Student: What is the target, and where is its site?

Tutor: It is a bacterial GIY-YIG domain-containing protein. The site spans helices, a strand and loops, with many positively charged side chains.

Student: The target sequence is: MDKWSVYLVRCSDDSLYTGIALDVERRLEEHREGKRGAKYLRGRSPLELVMSREVGDKGLALKVEIRVKKLSRKAKENLVREPAGLDELVLSCQSAPN

The starting 92-residue minibinder is: GYRVFLRRLRRLIERARDEEEALDLAMRAAYYVDLNADAPYSRFERAYRRGDRERAERALEAMFRRFEEAGLERAIAEALEEVEDYYEEYLR

The predicted pose of the binder on its target:
């Protein structure tokens, strides 16, 4: 069973980039190679993986990615320090109000 | 209105390299507008996978029309920008 992860990368300009991947280390290598990675990250090396956490299927991971992208910088830094904090966001995406 | 954004989204889906990429674009568009869009997204996905282009188009249009009727015009505009940025990112 394939589990998607949500991750944060710190760029050379200290910005934080949010992404999802099945294999975060492979995705990070693609970012470092340039051509296969995000255009936003080109020219922002070195790239440091600062948070990675398995979430679930692609749809769930995407919902969580959207939530993480919209977080304040402070909230993203809290996830870097304590990745388990992502779990509450994950739960909220699974139990969306009806 | 939503028809302008829908036309732009359709164009991106048509440029997709394969079914997986097309569905990924549509999924991002739907969820960026409404994280609870599972049902309408699923209707699009099933039709698209069957190759039923007319039903897939109707499902996509119905979804965005209902988003607009629910007052989510700003979210639709933001979703398109996010999907276009994603498209640029993965087309390299």
């Amino acid at each position: 069973m394939d589990k998607w992860s949500v991750y944060l990368v710190r760029c050379s300009d200290d910005s934080l980039y949010t992404g999802i991947a099945l294999d975060v280390e492979r995705r990070l290598e693609e970012h470092r190679e340039g051509k296969r990675g995000a255009k936003y990250l080109r020219g922002r090396s070195p790239l440091e993986l600062v948070m990675s956490r398995e979430v679930g299927d692609k749809g769930l991971a995407l919902k969580v990615e959207i939530r993480v992208k919209k977080l304040s910088r402070k909230a993203k830094e809290n996830l870097v320090r304590e990745p388990a904090g992502l779990d509450e966001l994950v739960l909220s995406c699974q139990s969306a109000p009806n | 209105g939503y028809r302008v954004f829908l036309r732009r989204l359709r164009r991106l889906i048509e440029r997709a390299r394969d079914e997986e990429e097309a569905l990924d674009l549509a999924m991002r568009a739907a969820y960026y507008v409404d994280l609870n869009a599972d049902a309408p997204y699923s209707r699009f996905e099933r039709a698209y996978r069957r190759g039923d282009r007319e039903r897939a188009e109707r499902a996509l249009e119905a979804m965005f029309r209902r988003f607009e009727e629910a007052g989510l015009e700003r979210a639709i505009a933001e979703a398109l920008e996010e999907v276009e940025d994603y498209y640029e990112e993965y087309l390299r």

How do they meet?

Tutor: All structures and outcomes here are computed, not measured. The binder's second helix and following loop lie against target L62, K63 and I66, while its last helix reaches target R27 and A38.

Student: Do the binder replacements E19I, V33A and E82Q weaken its hold?

Tutor: Yes, the predicted hold is far weaker, with no reliable placement. Binder E19 and V33 have no steady target contact and E82 only grazes target K69, so contacts don't explain it.

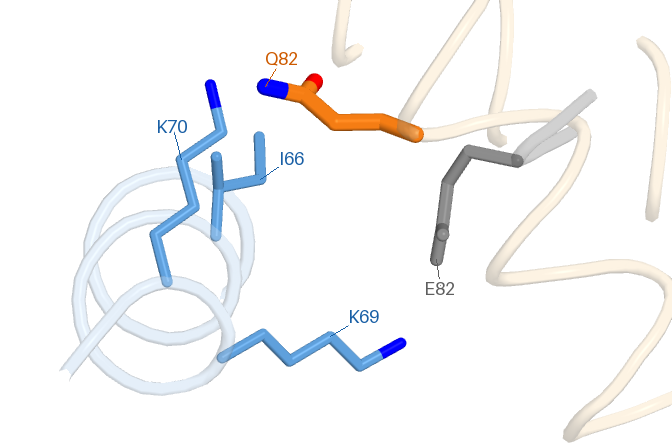
E82Q near target I66, K69 and K70, with the old side chain gray, the new one orange and target residues blue. Dashes in these pictures mark polar contacts in a single prediction; a bond that most other predictions lack is treated as absent in the text.

Student: Is the D24K, D38E, E88K variant worse than the starting design?

Tutor: Yes, far worse in the prediction, and its position is uncertain. Binder D24 and D38 originally form salt bridges with target K58 and K63, and E88 brushes target K39. The new lysines may be repelled there.

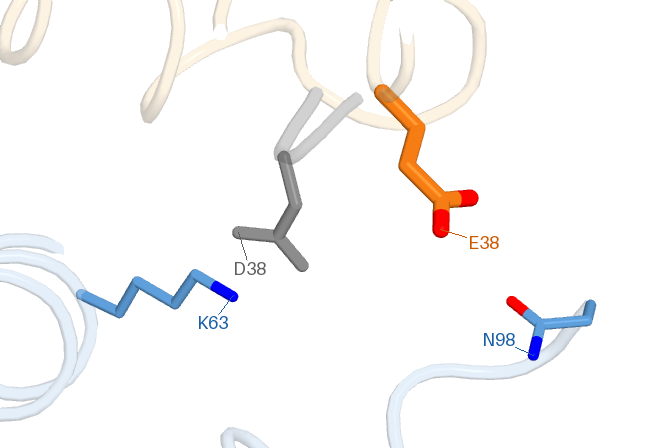
D38E, overlaid on the earlier pose, near target K63 and N98.

Student: Would E82A with E89N help or hurt?

Tutor: Hurt badly, the model suggests, leaving no dependable arrangement. Binder E89 originally rests against target A38. Both replacements remove negative charge near a positive surface, which may matter.

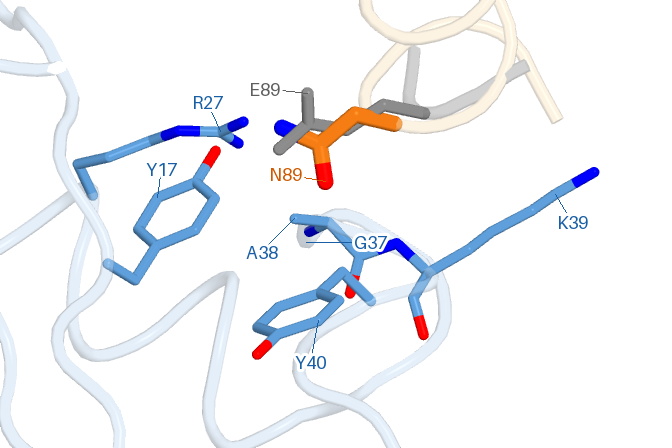
E89N, overlaid on the earlier pose, near target R27, A38 and K39.

Student: Would E20L with L35V be a step backward?

Tutor: Yes, a large predicted one, without a convincing pose. Binder E20 only skims target K58, but L35 nestles against target K63, I66 and R67. Shorter valine may not fill that space.

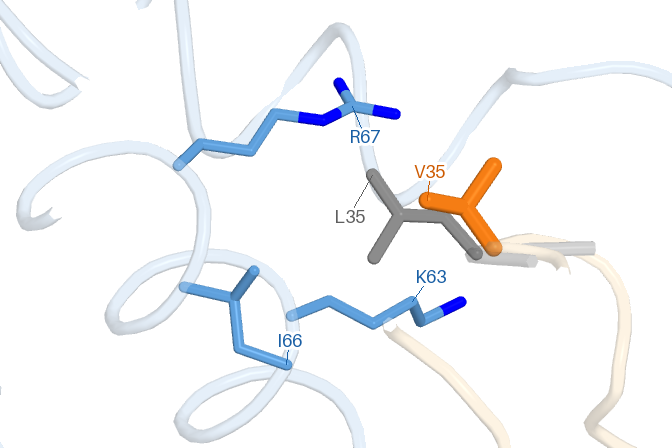
L35V beside target K63, I66 and R67.

Student: Do R28L, Y31F and L35I make it stick better?

Tutor: No, predicted binding is far worse, and docking is unresolved. R28L gives up a salt bridge to target E65, Y31F removes a hydroxyl from the ring against target L62 and K63, and L35I moves the side chain's branch. Any could be responsible.

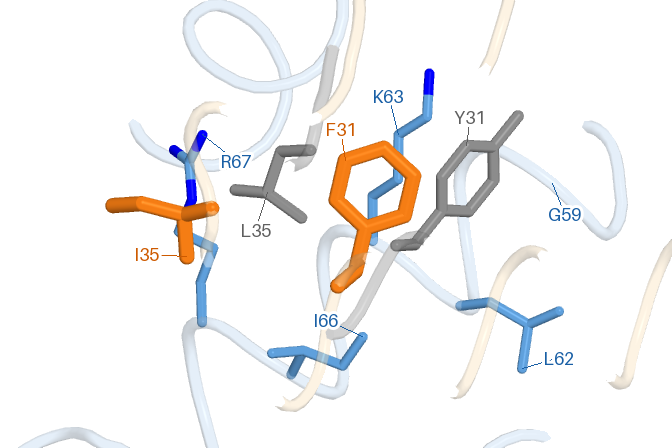
L35I and Y31F near target L62, K63, I66 and R67.

Student: Does A26V with L35E loosen the hold?

Tutor: Yes, the modelled hold is reduced. Binder position 26 makes no steady contact either way. Binder E35 keeps the backbone hydrogen bond to target K63 and gains a salt bridge to target R67, but loses leucine's packing. That fit may be worth more than the charge pair.

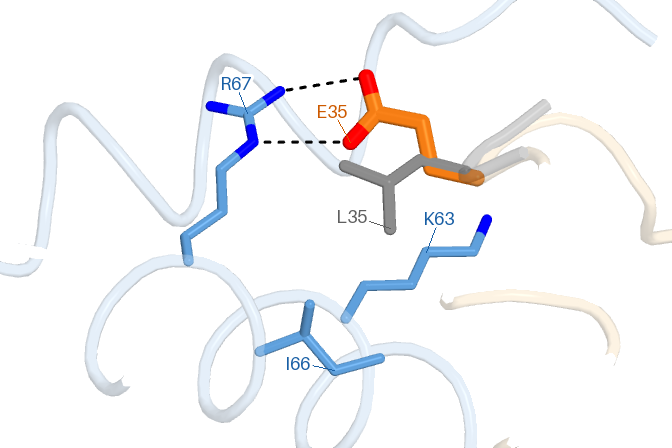
L35E beside target K63, I66 and R67.

Student: Is the Y31D, E89P variant worse than the best design so far?

Tutor: Yes, it is predicted far worse than the start, with no trustworthy pose. Aspartate cannot cover target L62 as tyrosine does, and proline may distort the binder helix beside target A38.

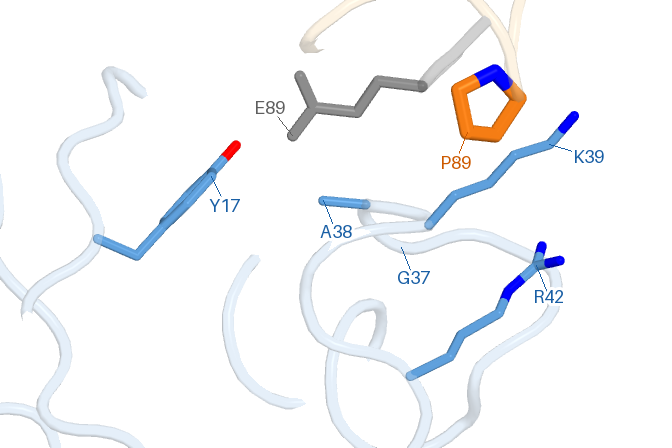
E89P, overlaid on the earlier pose, near target G37, A38 and K39.

Student: Would Y32Q with D38E help or hurt?

Tutor: Neither, by the prediction, so the starting design stays. Binder Q32 still rests on target I66, and E38 keeps the salt bridge to target K63 while also lying against it. D38E therefore seems unlikely to explain the earlier three-replacement setback alone.

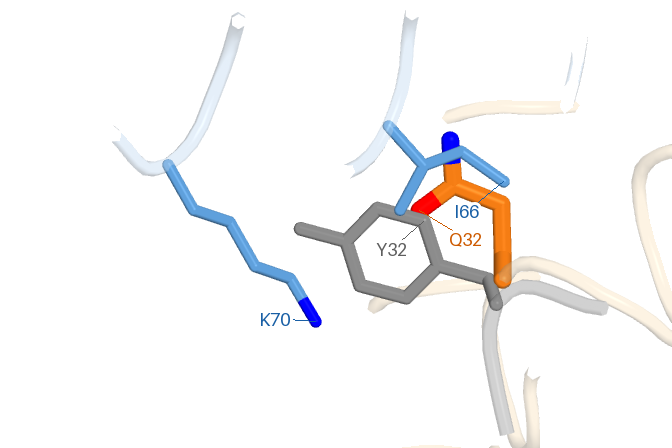
Y32Q near target I66 and K70.

Student: Would N36R, E89D and Y90E be a step backward?

Tutor: No, a large predicted step forward, and all three are kept. Binder D89 moves from target A38 to lie against target Y40, hydrogen-bonding with the K39 and Y40 backbone. Binder E90 upgrades tyrosine's hydrogen bond with target R27 to a salt bridge and hydrogen-bonds to target Y17. N36R loses a hydrogen bond to target P97's backbone. The acids plausibly drive the gain, though neither is isolated.

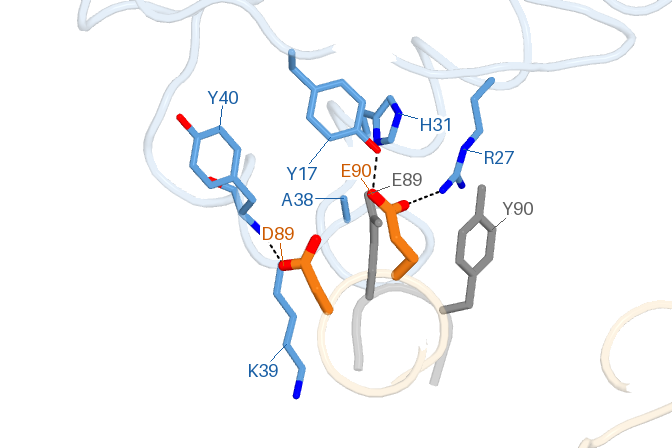
E89D and Y90E near target Y17, R27, K39 and Y40.

Student: On that design, do E20D, D24L and E88H improve binding?

Tutor: No, predicted binding falls sharply. Binder position 20 still only grazes target K58, while L24 touches that lysine without the salt bridge. Binder H88 loses a backbone hydrogen bond to target K39. The binder shifts, and its E90 lets go of target Y17 and R27.

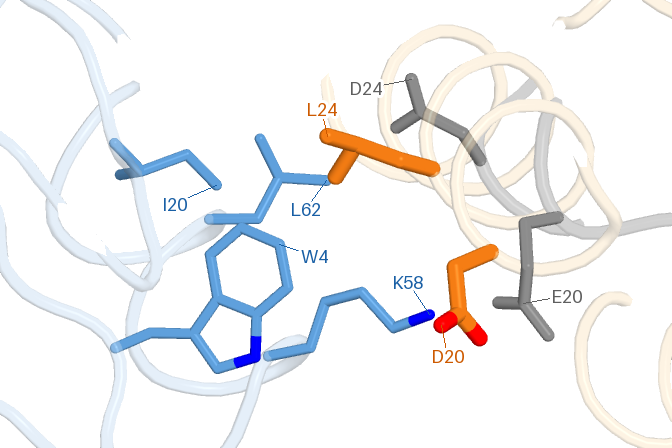
D24L and E20D near target I20, K58 and L62.

Student: Does E90R with R92Y weaken the hold?

Tutor: Yes, the computed hold is reduced. Binder R90 loses the links to target Y17 and R27, as might be expected when like charges meet. Binder Y92 gains backbone hydrogen bonds and packs against target K39 and R42, apparently without compensating.

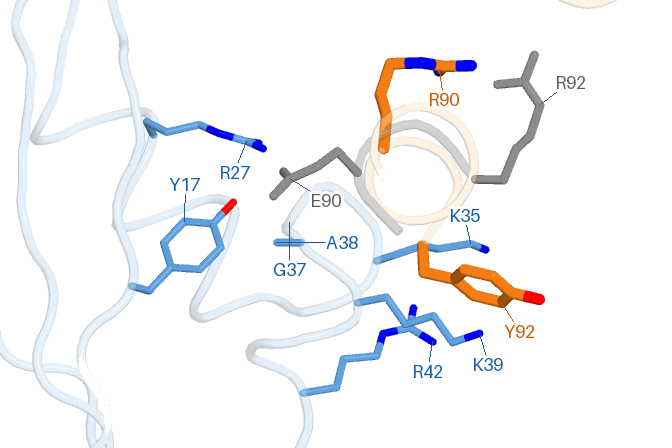
E90R and R92Y near target Y17, R27, K39 and R42.

Student: Is the E20L, Y32F, D89S variant worse than the best design so far?

Tutor: Yes, far worse as modelled. Binder L20 has no steady contact, and F32 keeps target I66 while adding K70. Binder S89 loses aspartate's hydrogen bonds to the target loop, a plausible cause, and binder M27 and Y31 leave target G59.

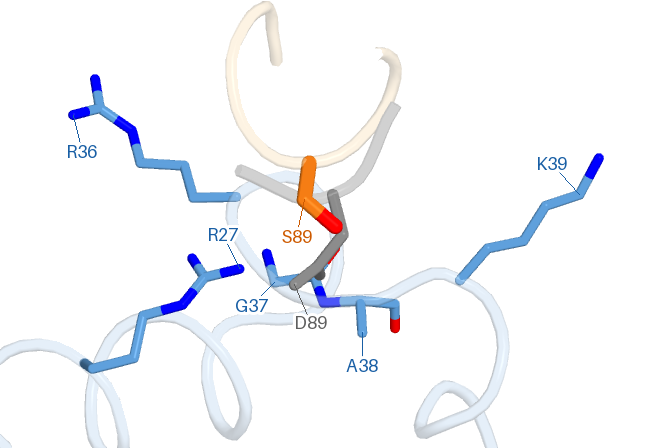
D89S near target R27, A38 and K39, with the old binder overlaid on the new pose.

Student: Would R10L with Y87F help or hurt?

Tutor: Help, the prediction says, and both are carried forward. Neither binder position steadily touches the target before or after, so contacts offer no explanation. The effect could lie within the binder's own fold.

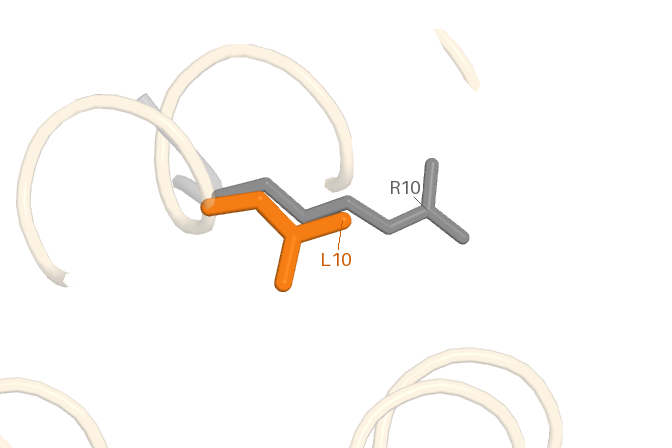
R10L, with no target residue close enough to draw.

Student: Would R28N, D38Y and R92Q be a step backward?

Tutor: Yes, predicted binding worsens greatly, with no credible placement. The first two give up salt bridges to target E65 and K63, which may be costly. The third alters a residue whose backbone hydrogen-bonds to target K39.

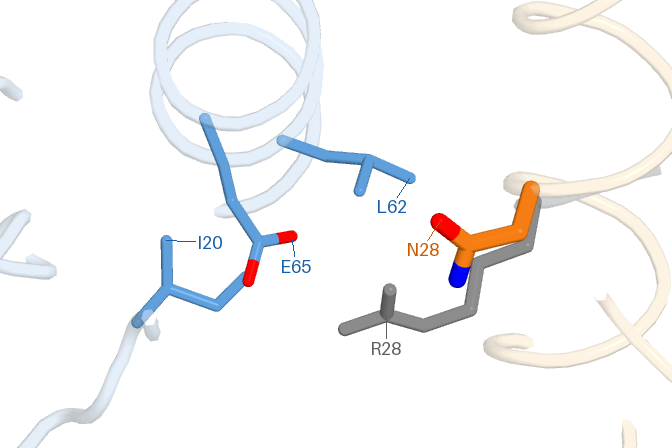
R28N, overlaid on the earlier pose, near target I20, L62 and E65.

Student: Do R15E, D34N and D38T make it stick better?

Tutor: No, binding is predicted to worsen. Binder positions 15 and 34 make no steady contact. Binder T38 offers target K63 a hydrogen bond in place of a salt bridge, and binder D89 loses its bond to target Y40's backbone. The missing charge at 38 may contribute.

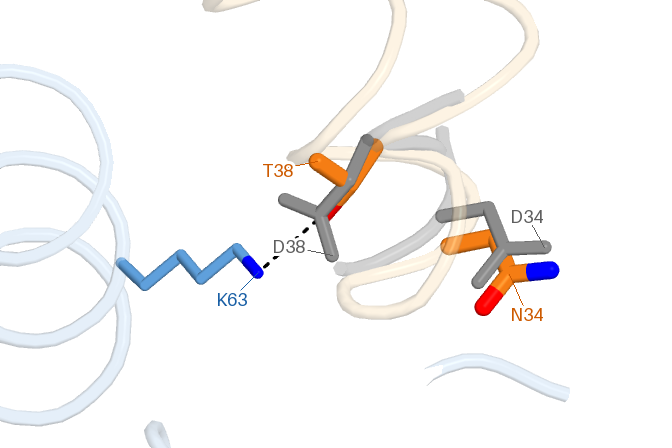
D38T and D34N near target K63.

Student: Does Y31W with Y32L reduce the hold?

Tutor: Yes, greatly in the prediction, and the pose becomes uncertain. Binder Y31 fits against target G59, L62 and K63, where tryptophan may be too bulky. Position 32, over target I66, tolerates glutamine, so I suspect 31 more.

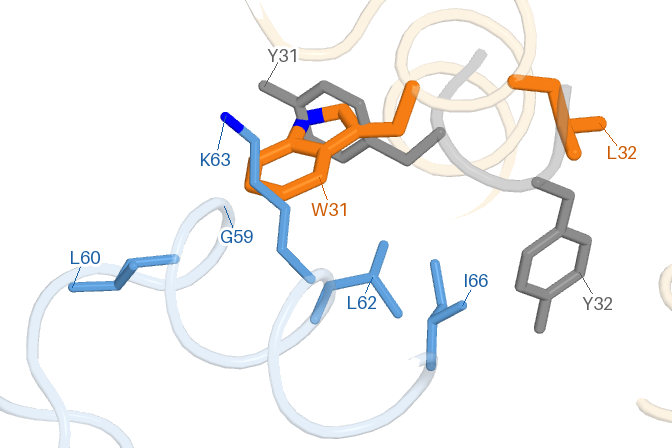
Y31W and Y32L, overlaid on the earlier pose, near target G59, L62, K63 and I66.

Student: Which design is best overall?

Tutor: The one carrying R10L, N36R, Y87F, E89D and Y90E, predicted to bind far better than the start, with a confidently modelled interface.

Its sequence is: GYRVFLRRLLRLIERARDEEEALDLAMRAAYYVDLRADAPYSRFERAYRRGDRERAERALEAMFRRFEEAGLERAIAEALEEVEDYFEDELR

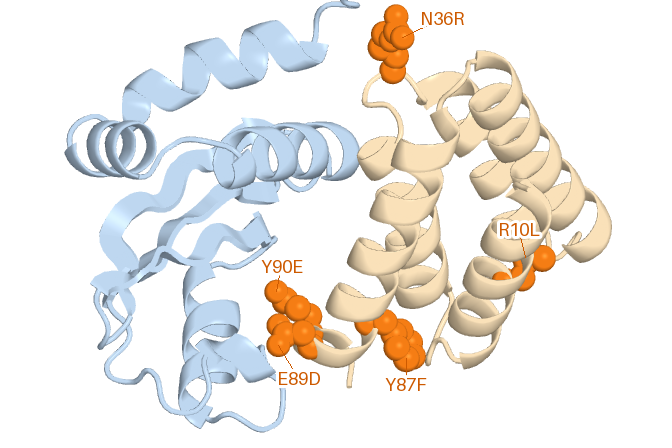
The final complex, with the target pale blue, the binder pale orange and side chains that differ from the start as orange spheres.

Student: What does this target want from a binder?

Tutor: The predictions favor close packing flanked by matched charges. Binder M27, Y31 and L35 cover the target helix around L62, K63 and I66, while position 32 looks more forgiving. They favor acids at binder 24 and 38 for target K58 and K63, and arginine at 28 for target E65. In the last helix, they favor aspartate at 89 against the target K39 and Y40 backbone, and glutamate at 90 for target Y17 and R27.

Since replacements always come in groups, individual preferences remain inferences. Still, the predictions argue against reshaping binder 31 or 35, removing those acids, or putting positive charge opposite the target's lysines and arginines.